Researcher: The target is an RHS repeat-associated core domain-containing protein from Enterobacterales, possibly just one domain of it.

Target sequence: MFRYYDPDSGRFTQQDPTGLAGGINLYQYAPNALGWVDPWGLSKTCKDPSKEATKWQGPGNDDYPGIDVYKNRRLKKGTILYALYPNGNQQPSYTVTFPTLLKYCENPLGYHQGLQVKLDPRWPIRIQVRAFYVSQDIDVAYGRAAANKLYGEGGELQFFIPEESRHLLKPGKILNI

Starting binder: MKELKKKAEKILVEIAEEIKDSSKSFSDFEDKMQVKIIEFLGKNELLYHVLHDQFFDFIDELEEIIKKENQ

In silico complex, binder last:
Amino acid sequence: MFRYYDPDSGRFTQQDPTGLAGGINLYQYAPNALGWVDPWGLSKTCKDPSKEATKWQGPGNDDYPGIDVYKNRRLKKGTILYALYPNGNQQPSYTVTFPTLLKYCENPLGYHQGLQVKLDPRWPIRIQVRAFYVSQDIDVAYGRAAANKLYGEGGELQFFIPEESRHLLKPGKILNI
Amino acid sequence: MKELKKKAEKILVEIAEEIKDSSKSFSDFEDKMQVKIIEFLGKNELLYHVLHDQFFDFIDELEEIIKKENQ
Repeated sequence: MFRYYDPDSGRFTQQDPTGLAGGINLYQYAPNALGWVDPWGLSKTCKDPSKEATKWQGPGNDDYPGIDVYKNRRLKKGTILYALYPNGNQQPSYTVTFPTLLKYCENPLGYHQGLQVKLDPRWPIRIQVRAFYVSQDIDVAYGRAAANKLYGEGGELQFFIPEESRHLLKPGKILNI
Repeated sequence: MKELKKKAEKILVEIAEEIKDSSKSFSDFEDKMQVKIIEFLGKNELLYHVLHDQFFDFIDELEEIIKKENQ
């Protein structure tokens, strides 16, 4: 069963042909990939960012009892990500791409709910993000926050930067949501 | 944004076609795709952001197809 990429959702879907392409047929790349020496990329680090991303989640944690699912991938130097601002230590941990900001333009509460971020009642809701530039290749975890519905529906894509790599994200502009 | 996402889809395909035959591994392929996507920062920053966001669904789905075909 072939799937086609849906740019509105940012996901691949199955749909009927509606013109020349109707979407992307990724099976066309399978012959190339099957001939590659290491199709799964053995260059990944020994550390596991996805485990670090969830180390404070689980049944024993009152704040985040649900455990999210993350996948590990490398991000290349030059990648831009965004994190909630202010951040006390200036080093980002959970970040998003710019389309997530656009989705919640002028809606900071929706942004927090889409990422299942616990609100701190001692402080006003954060309404700003800071851009961060990846200064050299890093391994990250990414996934959709979905396991802790008490904070919102979730479902937005986020990237977790392991602690050892956070200094490699260089701060840039501050933007309002 | 709908039109920009459709443009980004086409560009991802064009990049994949350009690099597939010179790639040595899946890791090499995904690295090369990201490098090509990052080149858009100096040309069209908004397009870069859409490409970057869509890339992860693209590469995840391709990875799943390859795993299935290796069975």

Nothing here is measured in a lab: every structure is computed, and each effect is judged from the predicted interface.

Researcher: Imagine a candidate that differs from the starting binder only by Glu9Ile and Ser25Ala. How does its affinity compare?

Modeller: Predicted affinity is lower, so the starting binder remains the incumbent. In helix 1, Glu9 hydrogen-bonds to the backbone of target Ile24. Isoleucine lies against target Tyr5 and Ile24 but cannot make that bond. In the loop, Ser25 rests on target Asp38, whereas alanine only grazes target Trp36 and Val37. Neighbouring binder Lys24 also loses its backbone bond to target Val37. Either swap could be responsible.

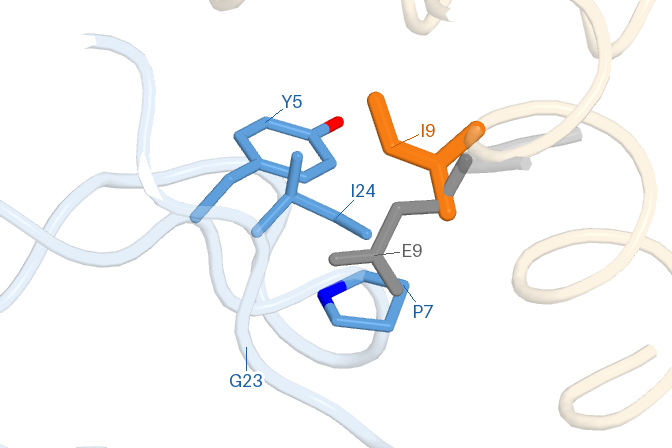
Glu9Ile near target Tyr5, Pro7 and Ile24, with the old side chain in gray, the new one in orange and target residues in blue. Each close-up shows one of several predicted models, with close polar atoms joined by dashes; the description keeps to bonds found in a majority of the models.

Researcher: Describe the change in predicted affinity from Glu61Leu with Glu63Val.

Modeller: It falls sharply, and the incumbent stays. Both positions are in helix 3, where Glu61 lies against target Phe12 and Leu26, and Glu63 forms salt bridges with target Lys71 and Arg73. The candidate has no reliable placement, so its new contacts are unknown. Removing an acid from beside those positive charges is a plausible cause, though the swaps are not separated.

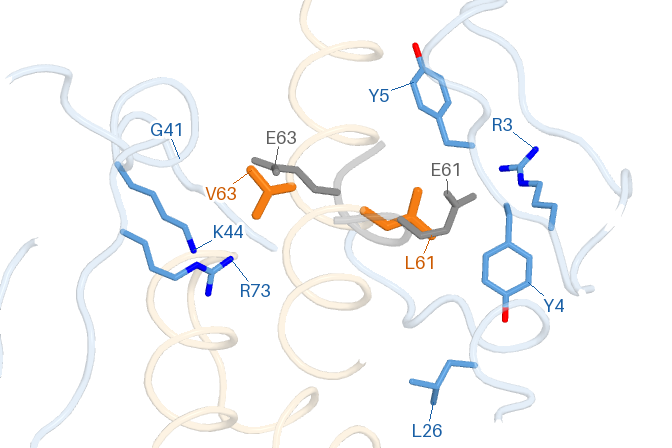
Glu61Leu and Glu63Val, with target residues including Tyr5, Leu26 and Arg73.

Researcher: Is a candidate with Lys5Arg, Ala16Val and Tyr48Met going to bind worse?

Modeller: Yes, worse by prediction, so none is kept. Binder Lys5 touches target Pro7 and hydrogen-bonds to its backbone, while arginine finds no stable partner. Valine at 16 sits on target Tyr29 as alanine does. In helix 3, Tyr48 leans on target Ile80 and bonds to its backbone. Methionine has no hydroxyl to offer and hardly reaches it. The lost hydrogen bonds may both matter.

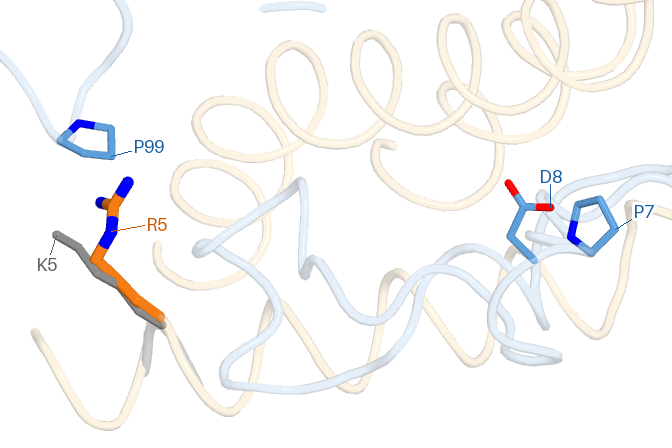
Lys5Arg with target Pro7, Asp8 and Pro99.

Researcher: Is binding lost with Lys24Ile and Glu63Ile?

Modeller: Yes, predicted binding declines steeply, and the incumbent stands. Binder Lys24 bonds to target Val37 through its backbone, which isoleucine could in principle still do. It cannot replace the salt bridges from Glu63 to target Lys71 and Arg73. Again no trustworthy arrangement emerges. Both candidates with a hydrophobic residue at 63 fare badly, which points to that acid, although each carries another swap.

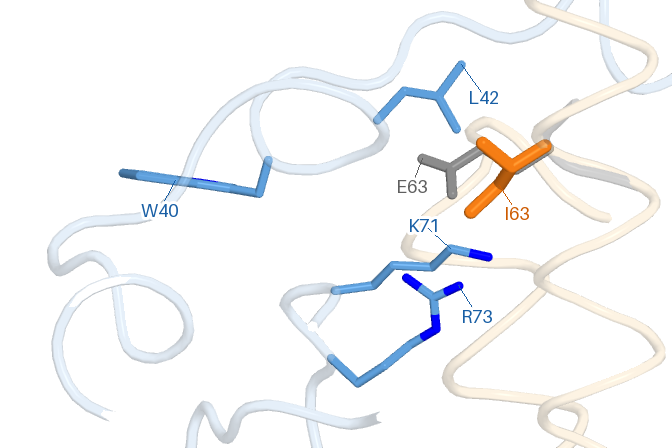
Glu63Ile with target Trp40, Leu42, Lys71 and Arg73.

Researcher: Suppose the only difference from the incumbent is Lys5Ile. How does affinity compare?

Modeller: It is predicted to be lower, so lysine stays. Like arginine, isoleucine loses the contact with target Pro7, and its side chain cannot donate a hydrogen bond. Farther away, binder Asp60 and Glu61 stop nestling against target Lys71 and Phe12, respectively. Lysine's reach and terminal amine seem to suit this spot in the starting design.

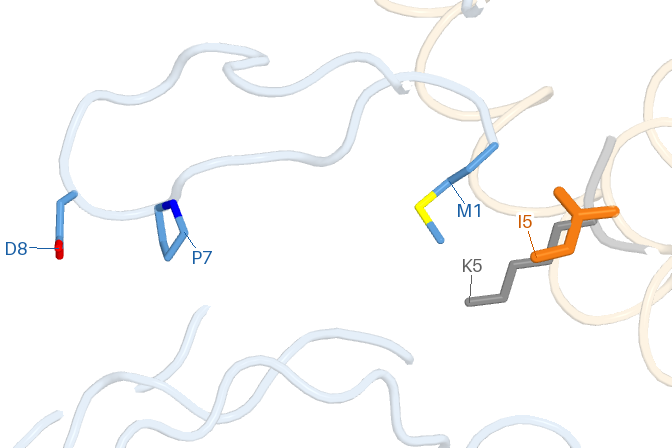
Lys5Ile with target Met1, Pro7 and Asp8.

Researcher: What does Glu17Asn do to predicted affinity?

Modeller: It rises, making this candidate the incumbent. In helix 1, Glu17 hydrogen-bonds to target Gln28 and Tyr29. The shorter, neutral asparagine gives up those bonds but still touches Tyr29. Meanwhile, binder Lys20 gains a bond to the backbone of target Gln28, and binder Phe26 a backbone bond with target Pro39, though contacts with target Asn32 disappear. The benefit may come from letting neighbours settle differently.

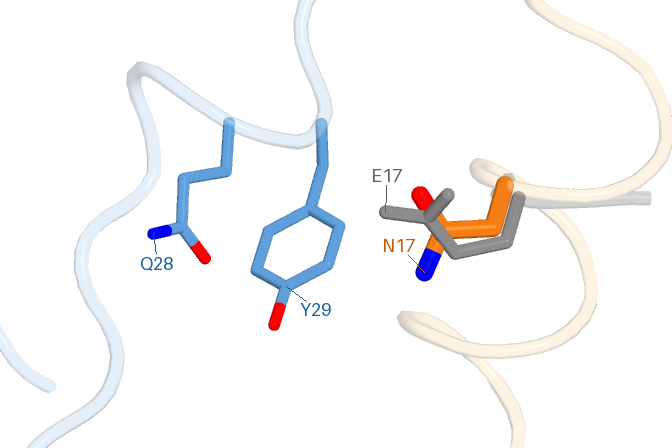
Glu17Asn with target Gln28 and Tyr29.

Researcher: Will adding Ile65Ala and Ile66Val make it bind worse?

Modeller: No, it is expected to bind better, and both swaps join the incumbent. Late in helix 3, Ile65 lies against target Leu26 and Tyr27, while alanine just brushes Leu26. Binder Ile66 touches target Pro31 and Trp40, and valine retains only Trp40. Reduced contact does not explain a gain. Perhaps less bulk lets the helix end sit more comfortably.

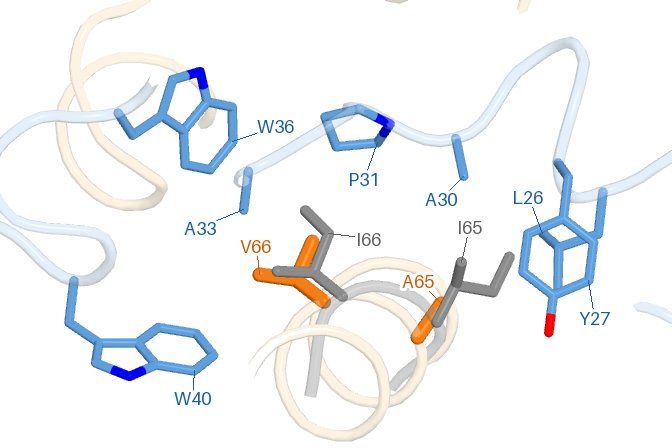
Ile66Val and Ile65Ala, with target residues including Leu26, Tyr27, Pro31 and Trp40.

Researcher: Does binding suffer with Gln34Asn and Glu69Asp?

Modeller: Yes, the prediction is far worse, and both are dropped. From helix 2, Gln34 hydrogen-bonds to the backbone of target Arg74 and Lys76. Binder Glu69 rests against target Tyr27. Each swap keeps the chemistry but shortens the side chain by one carbon, and the binder no longer has a dependable position. Asparagine may fall short of that backbone, but the swap at 69 could contribute too.

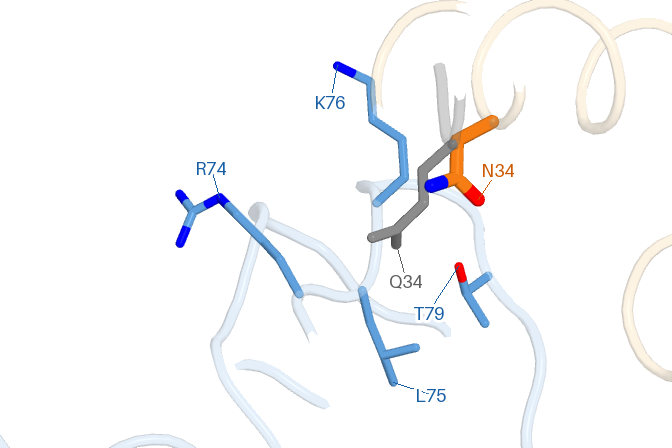
Gln34Asn with target Arg74, Leu75, Lys76 and Thr79.

Researcher: Picture the incumbent with just Gln54Glu. Where does its affinity land?

Modeller: Lower, according to the prediction, so glutamine stays. This helix 3 position makes no lasting target contact with either residue. The swap adds a negative charge, and elsewhere binder Glu30 stops lying against target Arg73. The contacts offer no clear explanation.

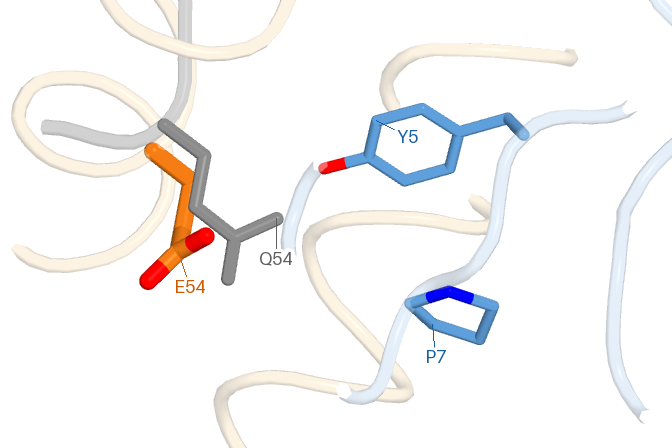
Gln54Glu with target Tyr5 and Pro7.

Researcher: How does predicted affinity respond to Glu9Ala with Lys67Glu?

Modeller: It falls, leaving the incumbent in place. By now Glu9 only skims target Tyr5 and Pro7, and alanine sits more closely against them. In helix 3, however, Lys67 lies on target Trp40, which glutamate scarcely touches. Binder Phe26 also loses its backbone bond with target Pro39. An aromatic ring generally suits lysine's long chain and positive charge better than an acid, so that swap may be the costly one.

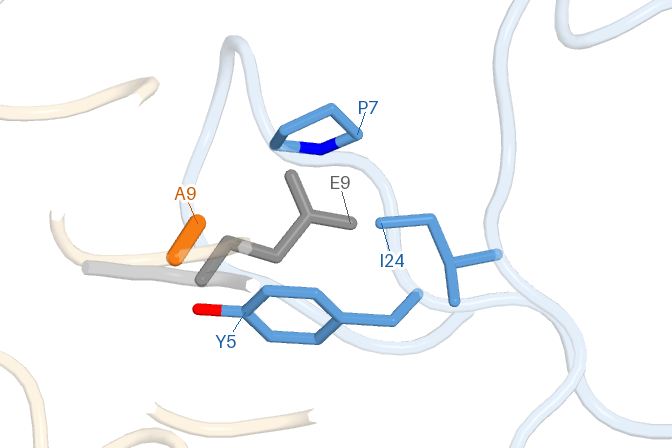
Glu9Ala with target Tyr5, Pro7 and Ile24.

Researcher: Is the Phe58Ala and Leu62Val candidate going to bind worse?

Modeller: Yes, much worse in the prediction, and neither swap survives. In helix 3, Phe58 grazes target Tyr5, and Leu62 sits on target Ala30 and Pro31. With the smaller side chains the binder shifts: alanine meets target Leu26, and valine meets target Leu26, Tyr27 and Trp36. The backbone bond from binder Ser23 to target Trp36 is lost. The original bulk may help hold the binder in register, and the new contacts apparently do not compensate.

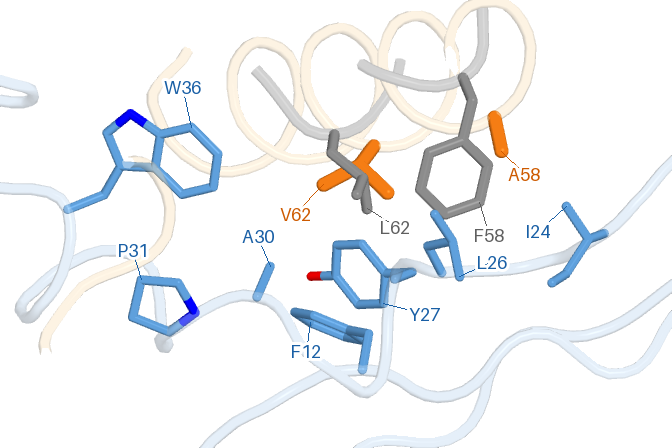
Leu62Val and Phe58Ala, with target residues including Leu26, Tyr27, Pro31 and Trp36.

Researcher: Is binding lost with Asp21Asn, Leu46Met and His52Leu?

Modeller: No, predicted binding improves, and this becomes the incumbent. Binder Asp21 has no consistent partner at this stage, whereas asparagine hydrogen-bonds to target Asn32. In helix 3, methionine at 46 keeps leucine's contact with target Phe98 and extends to target Leu102. Leucine at 52 lies against target Thr79 and Thr97 as histidine does, perhaps suiting their methyl groups better. Each is plausible, but the credit belongs to the set.

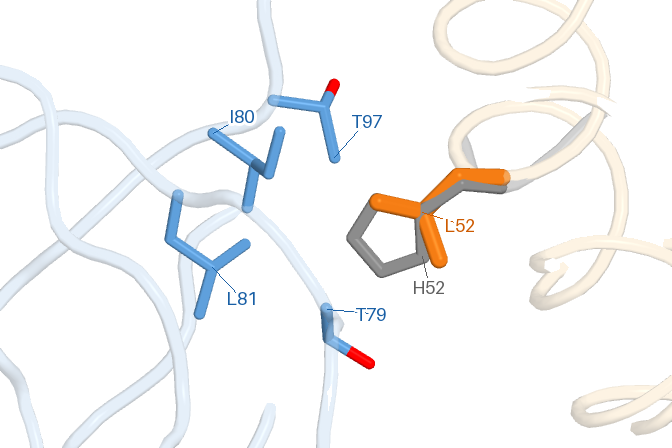
His52Leu with target Thr79, Ile80, Leu81 and Thr97.

Researcher: Imagine the incumbent with Ala16Val, Lys20Ser and Lys67Tyr. How does its affinity compare?

Modeller: Predicted affinity is far lower, so the incumbent holds. Position 16 still touches target Tyr29. Binder Lys20 bonds to the backbone of target Gln28, while the much shorter serine instead touches target Trp36 and bonds through its own backbone to target Asn32. Tyrosine at 67 loses lysine's contact with target Trp40. The binder moves, and its Asp31 loses a salt bridge with target Arg74. The long lysines may help position it, though valine cannot be cleared.

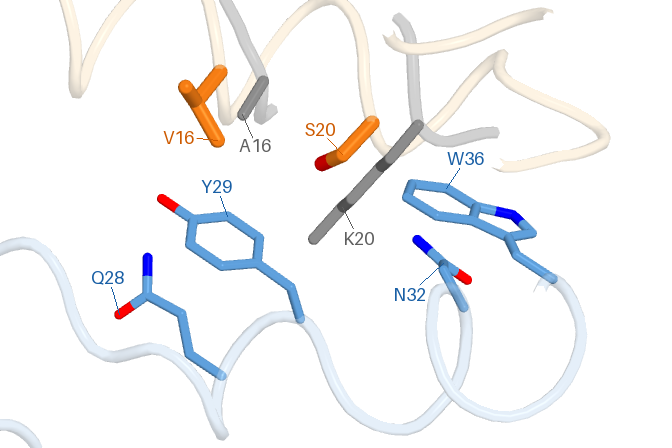
Lys20Ser and Ala16Val with target Gln28, Tyr29, Asn32 and Trp36.

Researcher: Describe the change in predicted affinity from Gln54Glu together with Glu69Ala.

Modeller: It holds about steady, and the incumbent is retained. Position 54 again has no lasting partner, and alanine at 69 gives up only a faint contact with target Tyr27. Gln54Glu alone scores worse on an earlier incumbent. Removing one acid might offset adding another, or the intervening swaps might matter, but the contacts do not say.

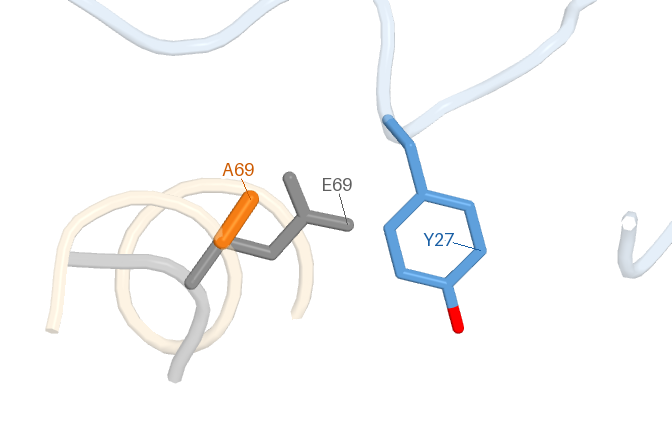
Glu69Ala near target Tyr27, with the old binder overlaid on the new pose.

Researcher: Is a Phe26Lys candidate going to bind worse?

Modeller: Yes, it is predicted to, so phenylalanine stays. In helix 2, Phe26 rests against target Trp36. Lysine still touches that ring but brings a positive charge close to target Arg73. The binder shifts, and its Val13 and Ile38 come away from target Ile24 and Lys76, respectively. Repulsion and the loss of aromatic packing are likely causes.

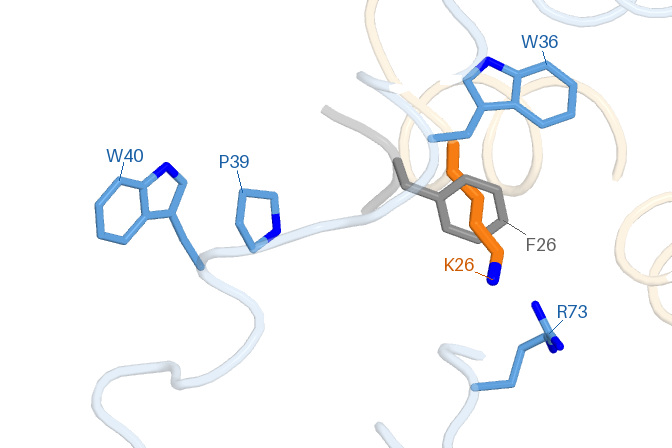
Phe26Lys with target Trp36, Pro39, Trp40 and Arg73.

Researcher: Which design comes out best overall?

Modeller: The one carrying Glu17Asn, Asp21Asn, Leu46Met, His52Leu, Ile65Ala and Ile66Val. It is predicted to bind far better than the start, with a confidently modelled interface.

Its sequence is: MKELKKKAEKILVEIANEIKNSSKSFSDFEDKMQVKIIEFLGKNEMLYHVLLDQFFDFIDELEEAVKKENQ

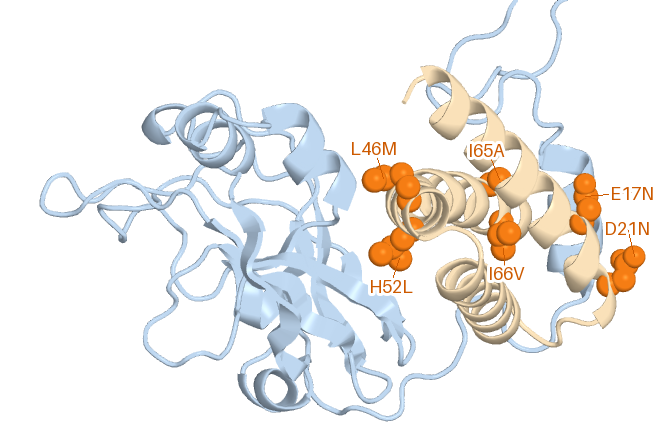
The whole final complex, with the target in pale blue, the binder in pale orange and side chains that differ from the start as orange spheres.

Researcher: So what does this target want from a binder?

Modeller: The predictions favor acids facing its positive patch: binder Glu30, Asp31, Asp60, Glu63 and Glu64 pair with the cluster of target Lys71, Arg73, Arg74 and Lys76. They favor hydrophobic cover too, with binder Phe26 and Phe29 on target Trp36, binder Met46 on target Phe98 and Leu102, and binder Phe56 among target Leu75, Tyr142 and Phe159. Several of these positions are never varied, so their roles rest on modelled contacts alone.

Polar side chains appear to need enough reach for the target's backbone, as with binder Lys20, Gln34 and Tyr48, and binder Lys67 suits target Trp40. The best design also has asparagines at binder positions 17 and 21, leucine at 52 and smaller residues at 65 and 66.

The predictions argue against a positive charge at binder position 26 and against trimming 58 and 62 together. Less certainly, they discourage a hydrophobic residue at 63 or a shorter one at 34, where the candidates lose any reliable placement.